# Engineering an antibody Fv against a Coriobacteriia serine protease

The target is a serine protease from Coriobacteriia, possibly a single domain of it.

Target sequence: MYEPSKIMQSFFIAGFQYHDGALALKKLKAGKKLELIAEPDNPHDPDAVAIYRKGVHLGYVPGDSNATIAQLLRFGHANVLECRIMQVDKKADPWKQVRVGIYVTDNRKQKKAE

Starting Fv: VH: QVQLQESGPGLVKPSETLSLTCTVSGFSVDGNLWHWVRQAPGKGLEWLGVILGNEGSLYNTPFTSRLTISVDTSKNQFSLKLSSVTAADTAVYYCARGNKKAFDHWGQGTLVTVSS VL: EIVLTQSPDFQSVTPKEKVTITCRASQSVINYLHWYQQKPDQSPKLLIKHATTLESGIPSRFSGSGSGTDFTLTINSLEAEDAATYYCQQSHIYPYTFGQGTKLEIK

The site on the target spans a helix carrying L23, A24, K26 and K27, strands carrying E35, Y52, V56 and H57, and loops that include D20, E39, N42 to H44, and G55. The Fv's heavy chain meets the helix and strands, while its light chain mainly meets the loops. Numbering runs sequentially along each chain and follows no antibody scheme.

Nothing here is measured in a laboratory: every structure and every effect on binding is computed.

## Heavy-chain K100L/K101Q

This pair is predicted to reduce affinity and is dropped. In CDR-H3, K100 forms a salt bridge with target E35, while K101 hydrogen-bonds to target H57 and rests against it. The mutations remove both positive charges, but the variant has no reliably modelled complex, and the loss cannot be assigned to either one.

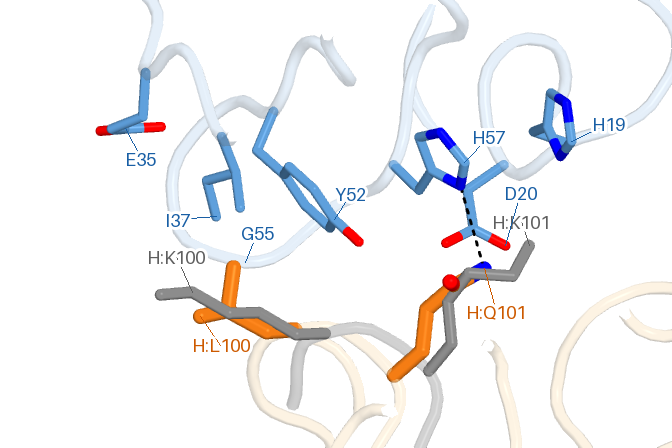
Heavy-chain K100L/K101Q, with old side chains in gray, new ones in orange, and target residues including E35, Y52 and H57 in blue. Throughout, dashed lines are the polar contacts of just the one model drawn; the text counts only contacts that most of the models share.

## Light-chain Y32N

With Y32N, predicted binding goes down, so tyrosine stays. This CDR-L1 residue hydrogen-bonds to target E39 and lies against E39 and H57. The variant's placement is uncertain, but asparagine is probably too short to replace the ring and its hydroxyl.

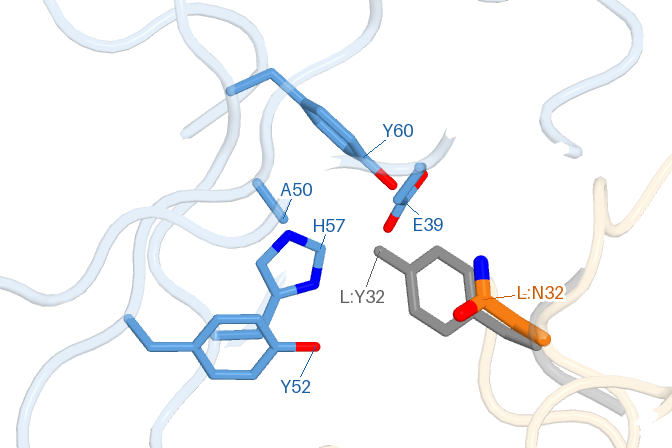
Light-chain Y32N beside target E39, H57 and Y60.

## Heavy-chain N54G and light-chain H92F

Between the starting design and this variant, the better predicted binder is the starting design. Heavy-chain N54 only grazes target K26 and K27, as light-chain H92 does target Y18 and H19. Such faint contacts do not explain the loss, and the variant yields no trustworthy structure.

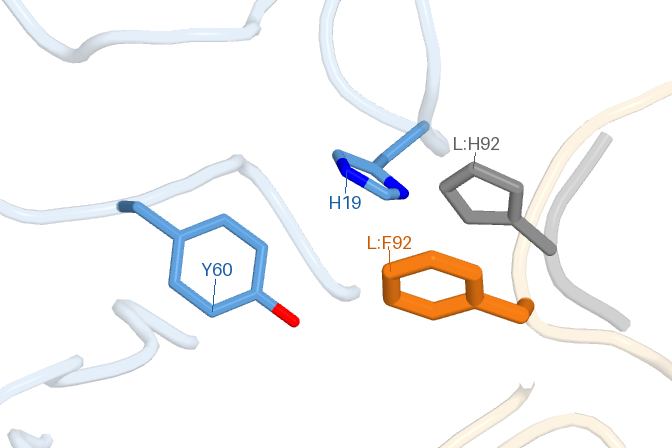
Light-chain H92F near target H19 and Y60.

## Heavy-chain S57T and light-chain I30G

The computed effect on binding is a reduction, and neither mutation is kept. Heavy-chain S57 hardly reaches target L23, whereas light-chain I30 sits against target N42 and P43. Glycine would give up that packing, a plausible cause, although the mutations are not separated and the new binding geometry is unresolved.

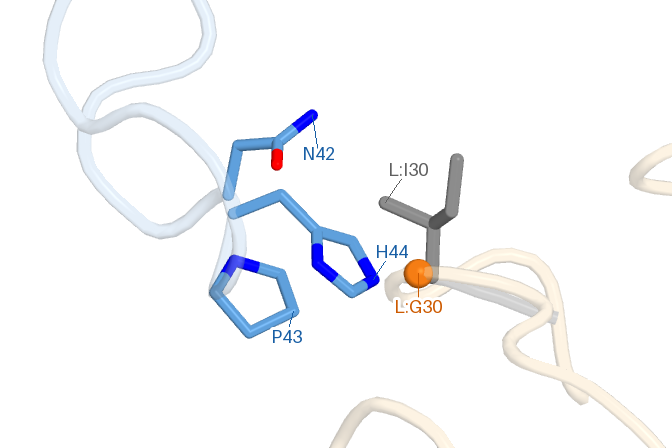
Light-chain I30G beside target N42, P43 and H44.

## Heavy-chain G56D

G56D is predicted to be affinity-reducing and is set aside. The backbone of this CDR-H2 glycine hydrogen-bonds to the backbone of target L23. The variant cannot be placed with confidence, but a carboxylate may be poorly tolerated so close to the target's main chain and a hydrophobic leucine.

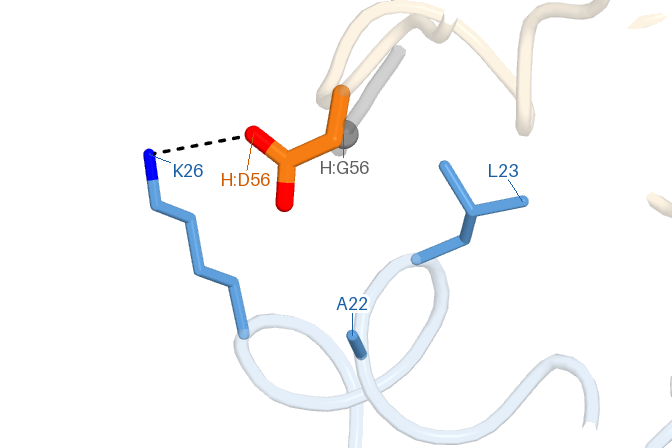
Heavy-chain G56D beside target A22, L23 and K26.

## Light-chain H92N

With H92N, modelled binding stays about level. Asparagine, like histidine, only brushes target Y18 and H19 from CDR-L3. The starting Fv remains the best design so far.

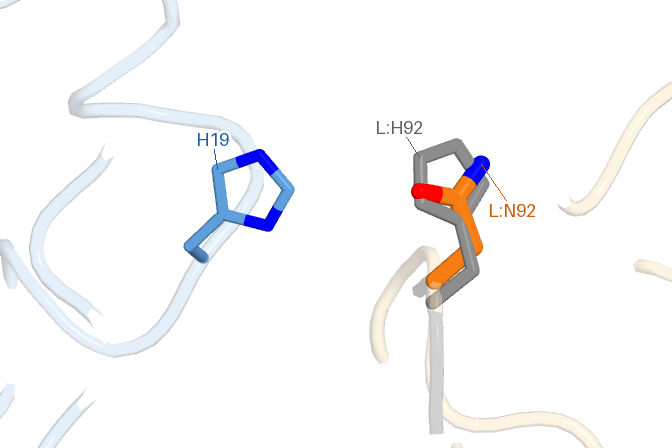
Light-chain H92N near target H19.

## Heavy-chain L52F/K101L

Of the two designs, the starting Fv is expected to bind better than this variant. L52 in CDR-H2 fits against a hydrophobic patch of target L23, A24 and V56. Phenylalanine may crowd that patch, and a leucine side chain at 101 cannot hydrogen-bond to target H57. With no dependable model of the variant, either could be responsible.

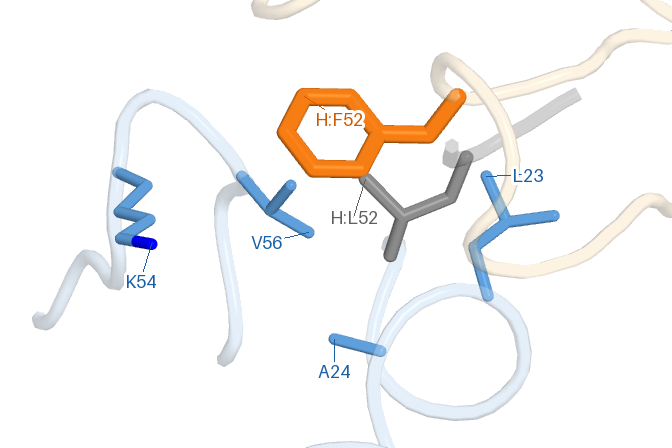
Heavy-chain L52F beside target L23, A24 and V56.

## Heavy-chain G56S/N99F

The predicted effect on binding is an improvement, and this variant becomes the best design so far. S56 retains a hydrogen bond to the backbone of target L23 and adds packing against that residue. In CDR-H3, N99 has no stable partner, whereas F99 covers target G55, whose lack of a side chain leaves room for a ring.

Elsewhere in the heavy chain, E55 shifts from target K27 to K26, V50 leaves target L23, and K101 loses its hydrogen bond to target H57. The new packing seems to outweigh these losses, though neither mutation can be credited alone.

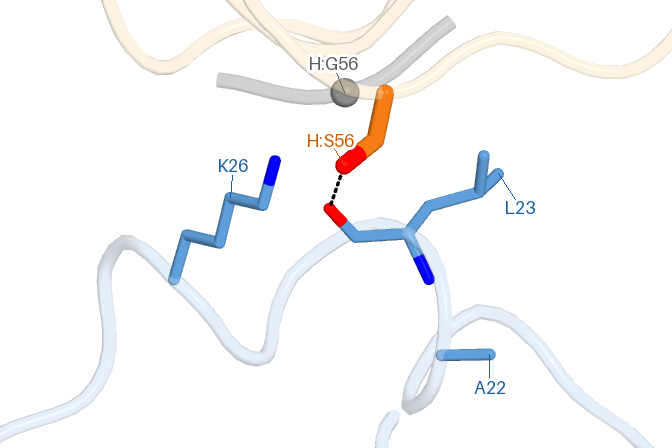
Heavy-chain G56S beside target A22, L23 and K26.

## Heavy-chain F99Y and light-chain I30Q

This combination lowers predicted affinity and is discarded. Heavy-chain Y99 covers target G55 as phenylalanine does. Light-chain I30, which now lies against target N42, P43 and H44, gives way to a glutamine that keeps only H44. Reduced loop packing may explain the result, but a cost from the tyrosine hydroxyl cannot be excluded.

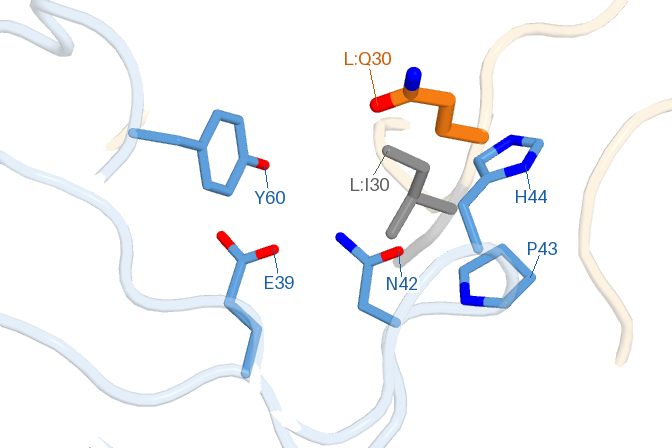
Light-chain I30Q beside target N42, P43 and H44.

## Light-chain H92N on the heavy-chain G56S/N99F background

Here H92N sends predicted binding up, and it is carried forward. Both residues still make only glancing contact with target Y18 and H19, so the contacts do not explain the gain. The same mutation is neutral in the starting Fv, which suggests that its effect depends on the background.

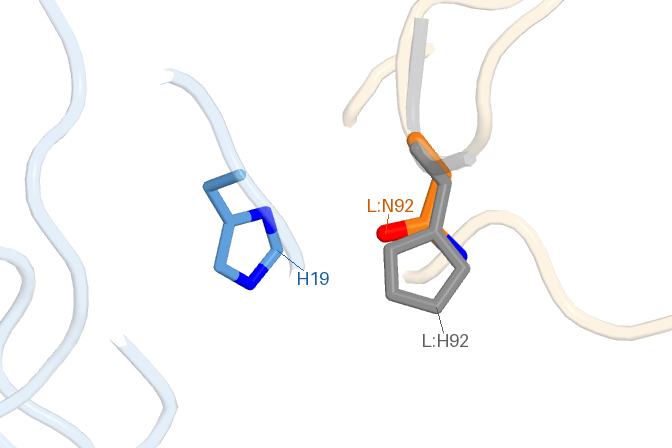
Light-chain H92N near target H19.

## Heavy-chain S57V/K101T

Neither this variant nor the best design so far is clearly the better predicted binder, so the design is unchanged. Position 57 stays at the fringe of target L23. K101, now hydrogen-bonded to target H19 and resting on H57, becomes a threonine that scarcely reaches the target. Light-chain Y32 gains packing against target E39, which may compensate.

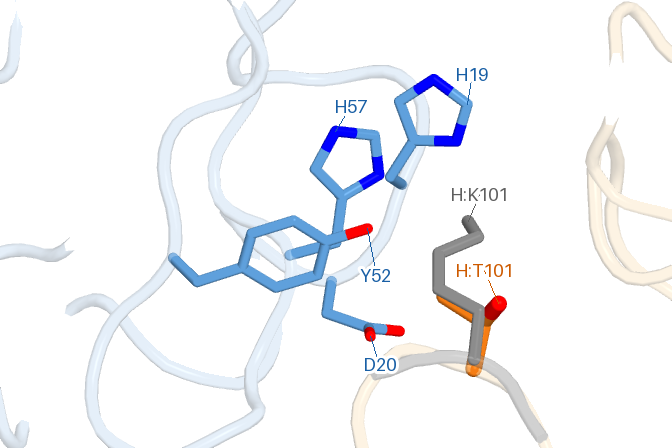
Heavy-chain K101T near target H19, D20, Y52 and H57.

## Heavy-chain D30G/L58A

The effect on computed binding is a large reduction, and the pair is rejected. D30 in CDR-H1 forms a salt bridge with target K27, while glycine makes no lasting contact. Position 58 only skims target L23 as either leucine or alanine. The lost charge pair is the likelier cause, though it is not tested alone.

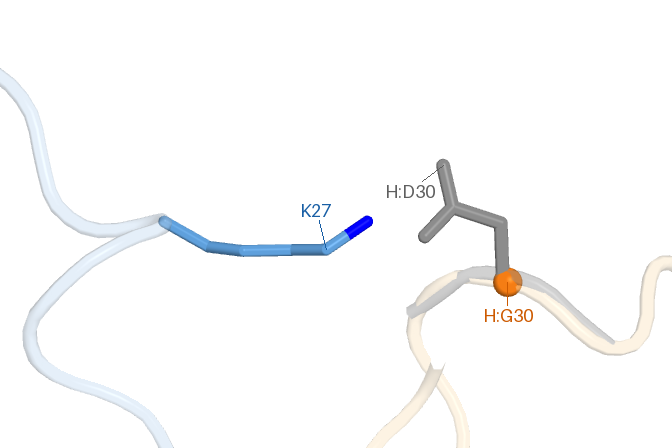
Heavy-chain D30G near target K27.

## Light-chain I30V

I30V is predicted to be affinity-neutral and is not adopted. The shorter valine keeps the packing against target N42 but loses H44, while heavy-chain E55 gains a salt bridge with target K26. A branched hydrophobic side chain apparently preserves enough of isoleucine's role.

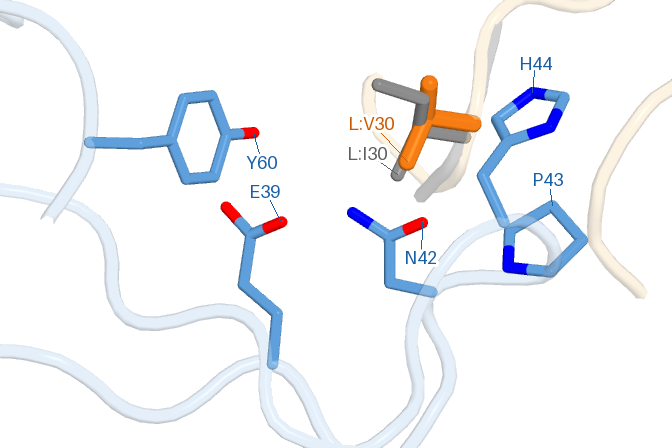
Light-chain I30V beside target N42, P43 and H44.

## Heavy-chain G31V and light-chain I30K

With these mutations, predicted binding falls sharply, and both are dropped. Heavy-chain G31 lies just within reach of target K27 and V56, and light-chain I30 rests on target N42 and H44. No reliable complex emerges. Valine might strain CDR-H1, or lysine might suit the loop poorly as a charged replacement for isoleucine.

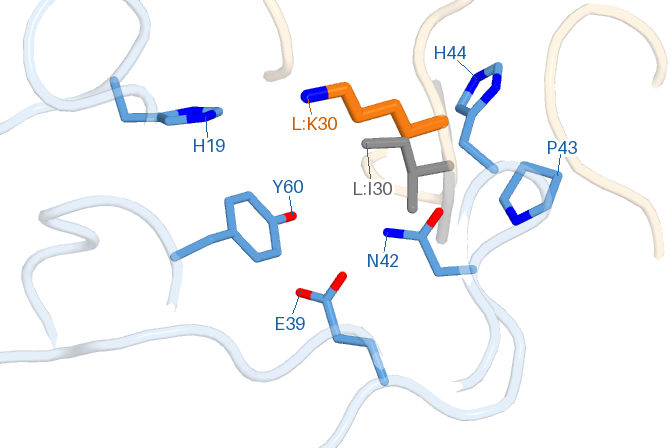
Light-chain I30K near target E39, N42, P43 and H44.

## Heavy-chain E55D/K100F

Of this variant and the best design so far, the better predicted binder is the variant, so both mutations are kept. E55 only grazes target K26, whereas the shorter D55 settles against it and forms a salt bridge.

F100 gives up lysine's salt bridge with target E35 and its packing against I37. It keeps the contact with target Y52 and the backbone hydrogen bond to G55, and adds packing against G55. Heavy-chain K101 also comes to rest on target Y52. The gain could reflect the new charge pair, the aromatic packing or both.

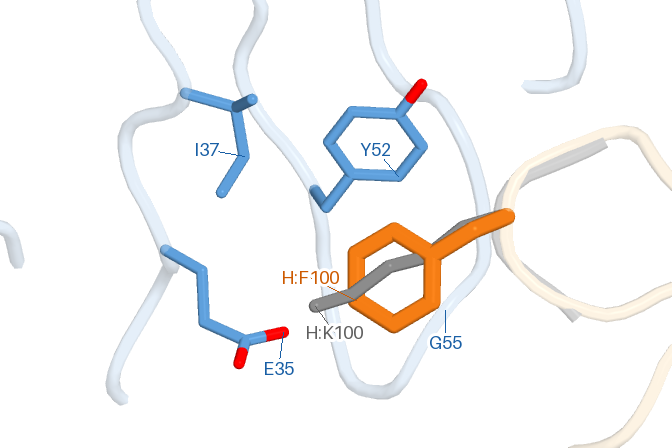
Heavy-chain K100F beside target E35, I37, Y52 and G55.

## Heavy-chain S56N/F99N

Judged against the best design so far, the predicted effect is a large reduction in binding, so S56 and F99 stay. N56 makes the same kinds of contact with target L23 as serine, but N99 only brushes target K54 and G55. Heavy-chain D55 also loses its salt bridge with target K26. Removing the ring and disturbing CDR-H2 may both contribute.

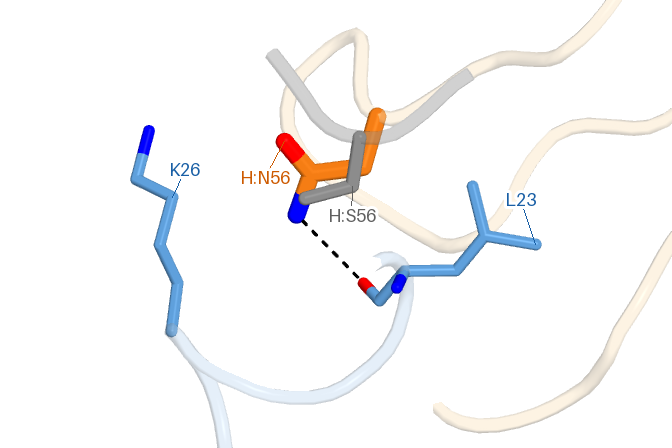
Heavy-chain S56N beside target L23 and K26.

## Light-chain I30V on the heavy-chain E55D/K100F background

I30V is again affinity-neutral in the prediction, and isoleucine is retained. Its packing against target N42 and H44 fades, with valine, to light contact with N42, P43 and H44. Some loosening at this loop appears tolerable.

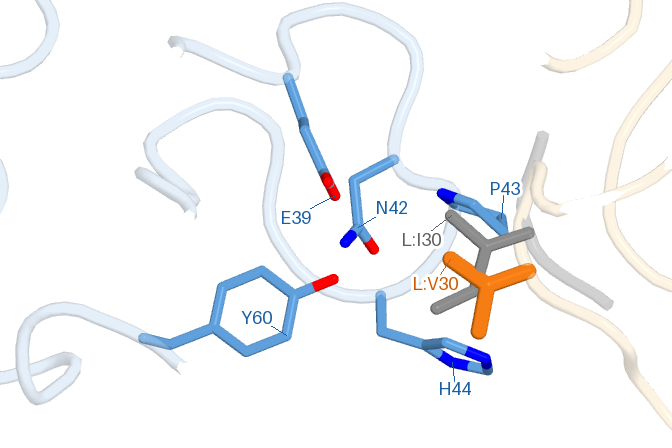
Light-chain I30V near target N42, P43 and H44.

## The resulting design

The best design overall carries heavy-chain E55D/G56S/N99F/K100F and light-chain H92N. It is predicted to bind far better than the starting Fv, and its interface is modelled with confidence.

Final Fv: VH: QVQLQESGPGLVKPSETLSLTCTVSGFSVDGNLWHWVRQAPGKGLEWLGVILGNDSSLYNTPFTSRLTISVDTSKNQFSLKLSSVTAADTAVYYCARGFFKAFDHWGQGTLVTVSS VL: EIVLTQSPDFQSVTPKEKVTITCRASQSVINYLHWYQQKPDQSPKLLIKHATTLESGIPSRFSGSGSGTDFTLTINSLEAEDAATYYCQQSNIYPYTFGQGTKLEIK

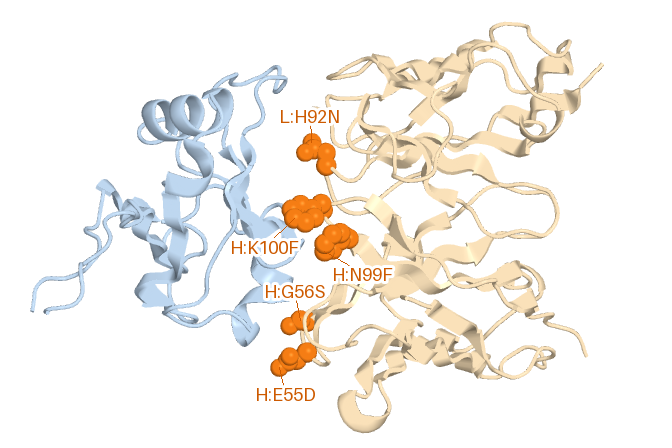
The whole final complex, with the target pale blue, the binder pale orange and the side chains that differ from the start as orange spheres.

## What this target wants from a binder

At the target helix, the predictions favor aspartates at heavy-chain 30 and 55, paired with target K27 and K26 respectively. They also favor leucine at heavy-chain 52 against target L23 and A24, and a small, neutral serine at heavy-chain 56 that bonds to the L23 backbone. Around target G55 and Y52, they favor phenylalanines at heavy-chain 99 and 100, even without the salt bridge to target E35. Heavy-chain K101 reaches target H19, Y52 and H57, though threonine is tolerated there alongside S57V.

In the light chain, the favored residues are Y32, bonded to target E39 and Y60, isoleucine or valine at 30 beside target N42, and asparagine at 92. Light-chain S28 and Y94 hydrogen-bond to target H44 and D20, and heavy-chain L33 lies against target D20 and V56, but these positions are untested.

The clearest changes to avoid are aspartate at heavy-chain 56 and asparagine at light-chain 32, each of which lowers predicted binding alone. The predictions also disfavor variants that replace heavy-chain D30 or F99, enlarge heavy-chain G31 or L52, or put glycine, glutamine or lysine at light-chain 30. These cautions, like most of the heavy-chain preferences, rest on paired mutations and are less certain.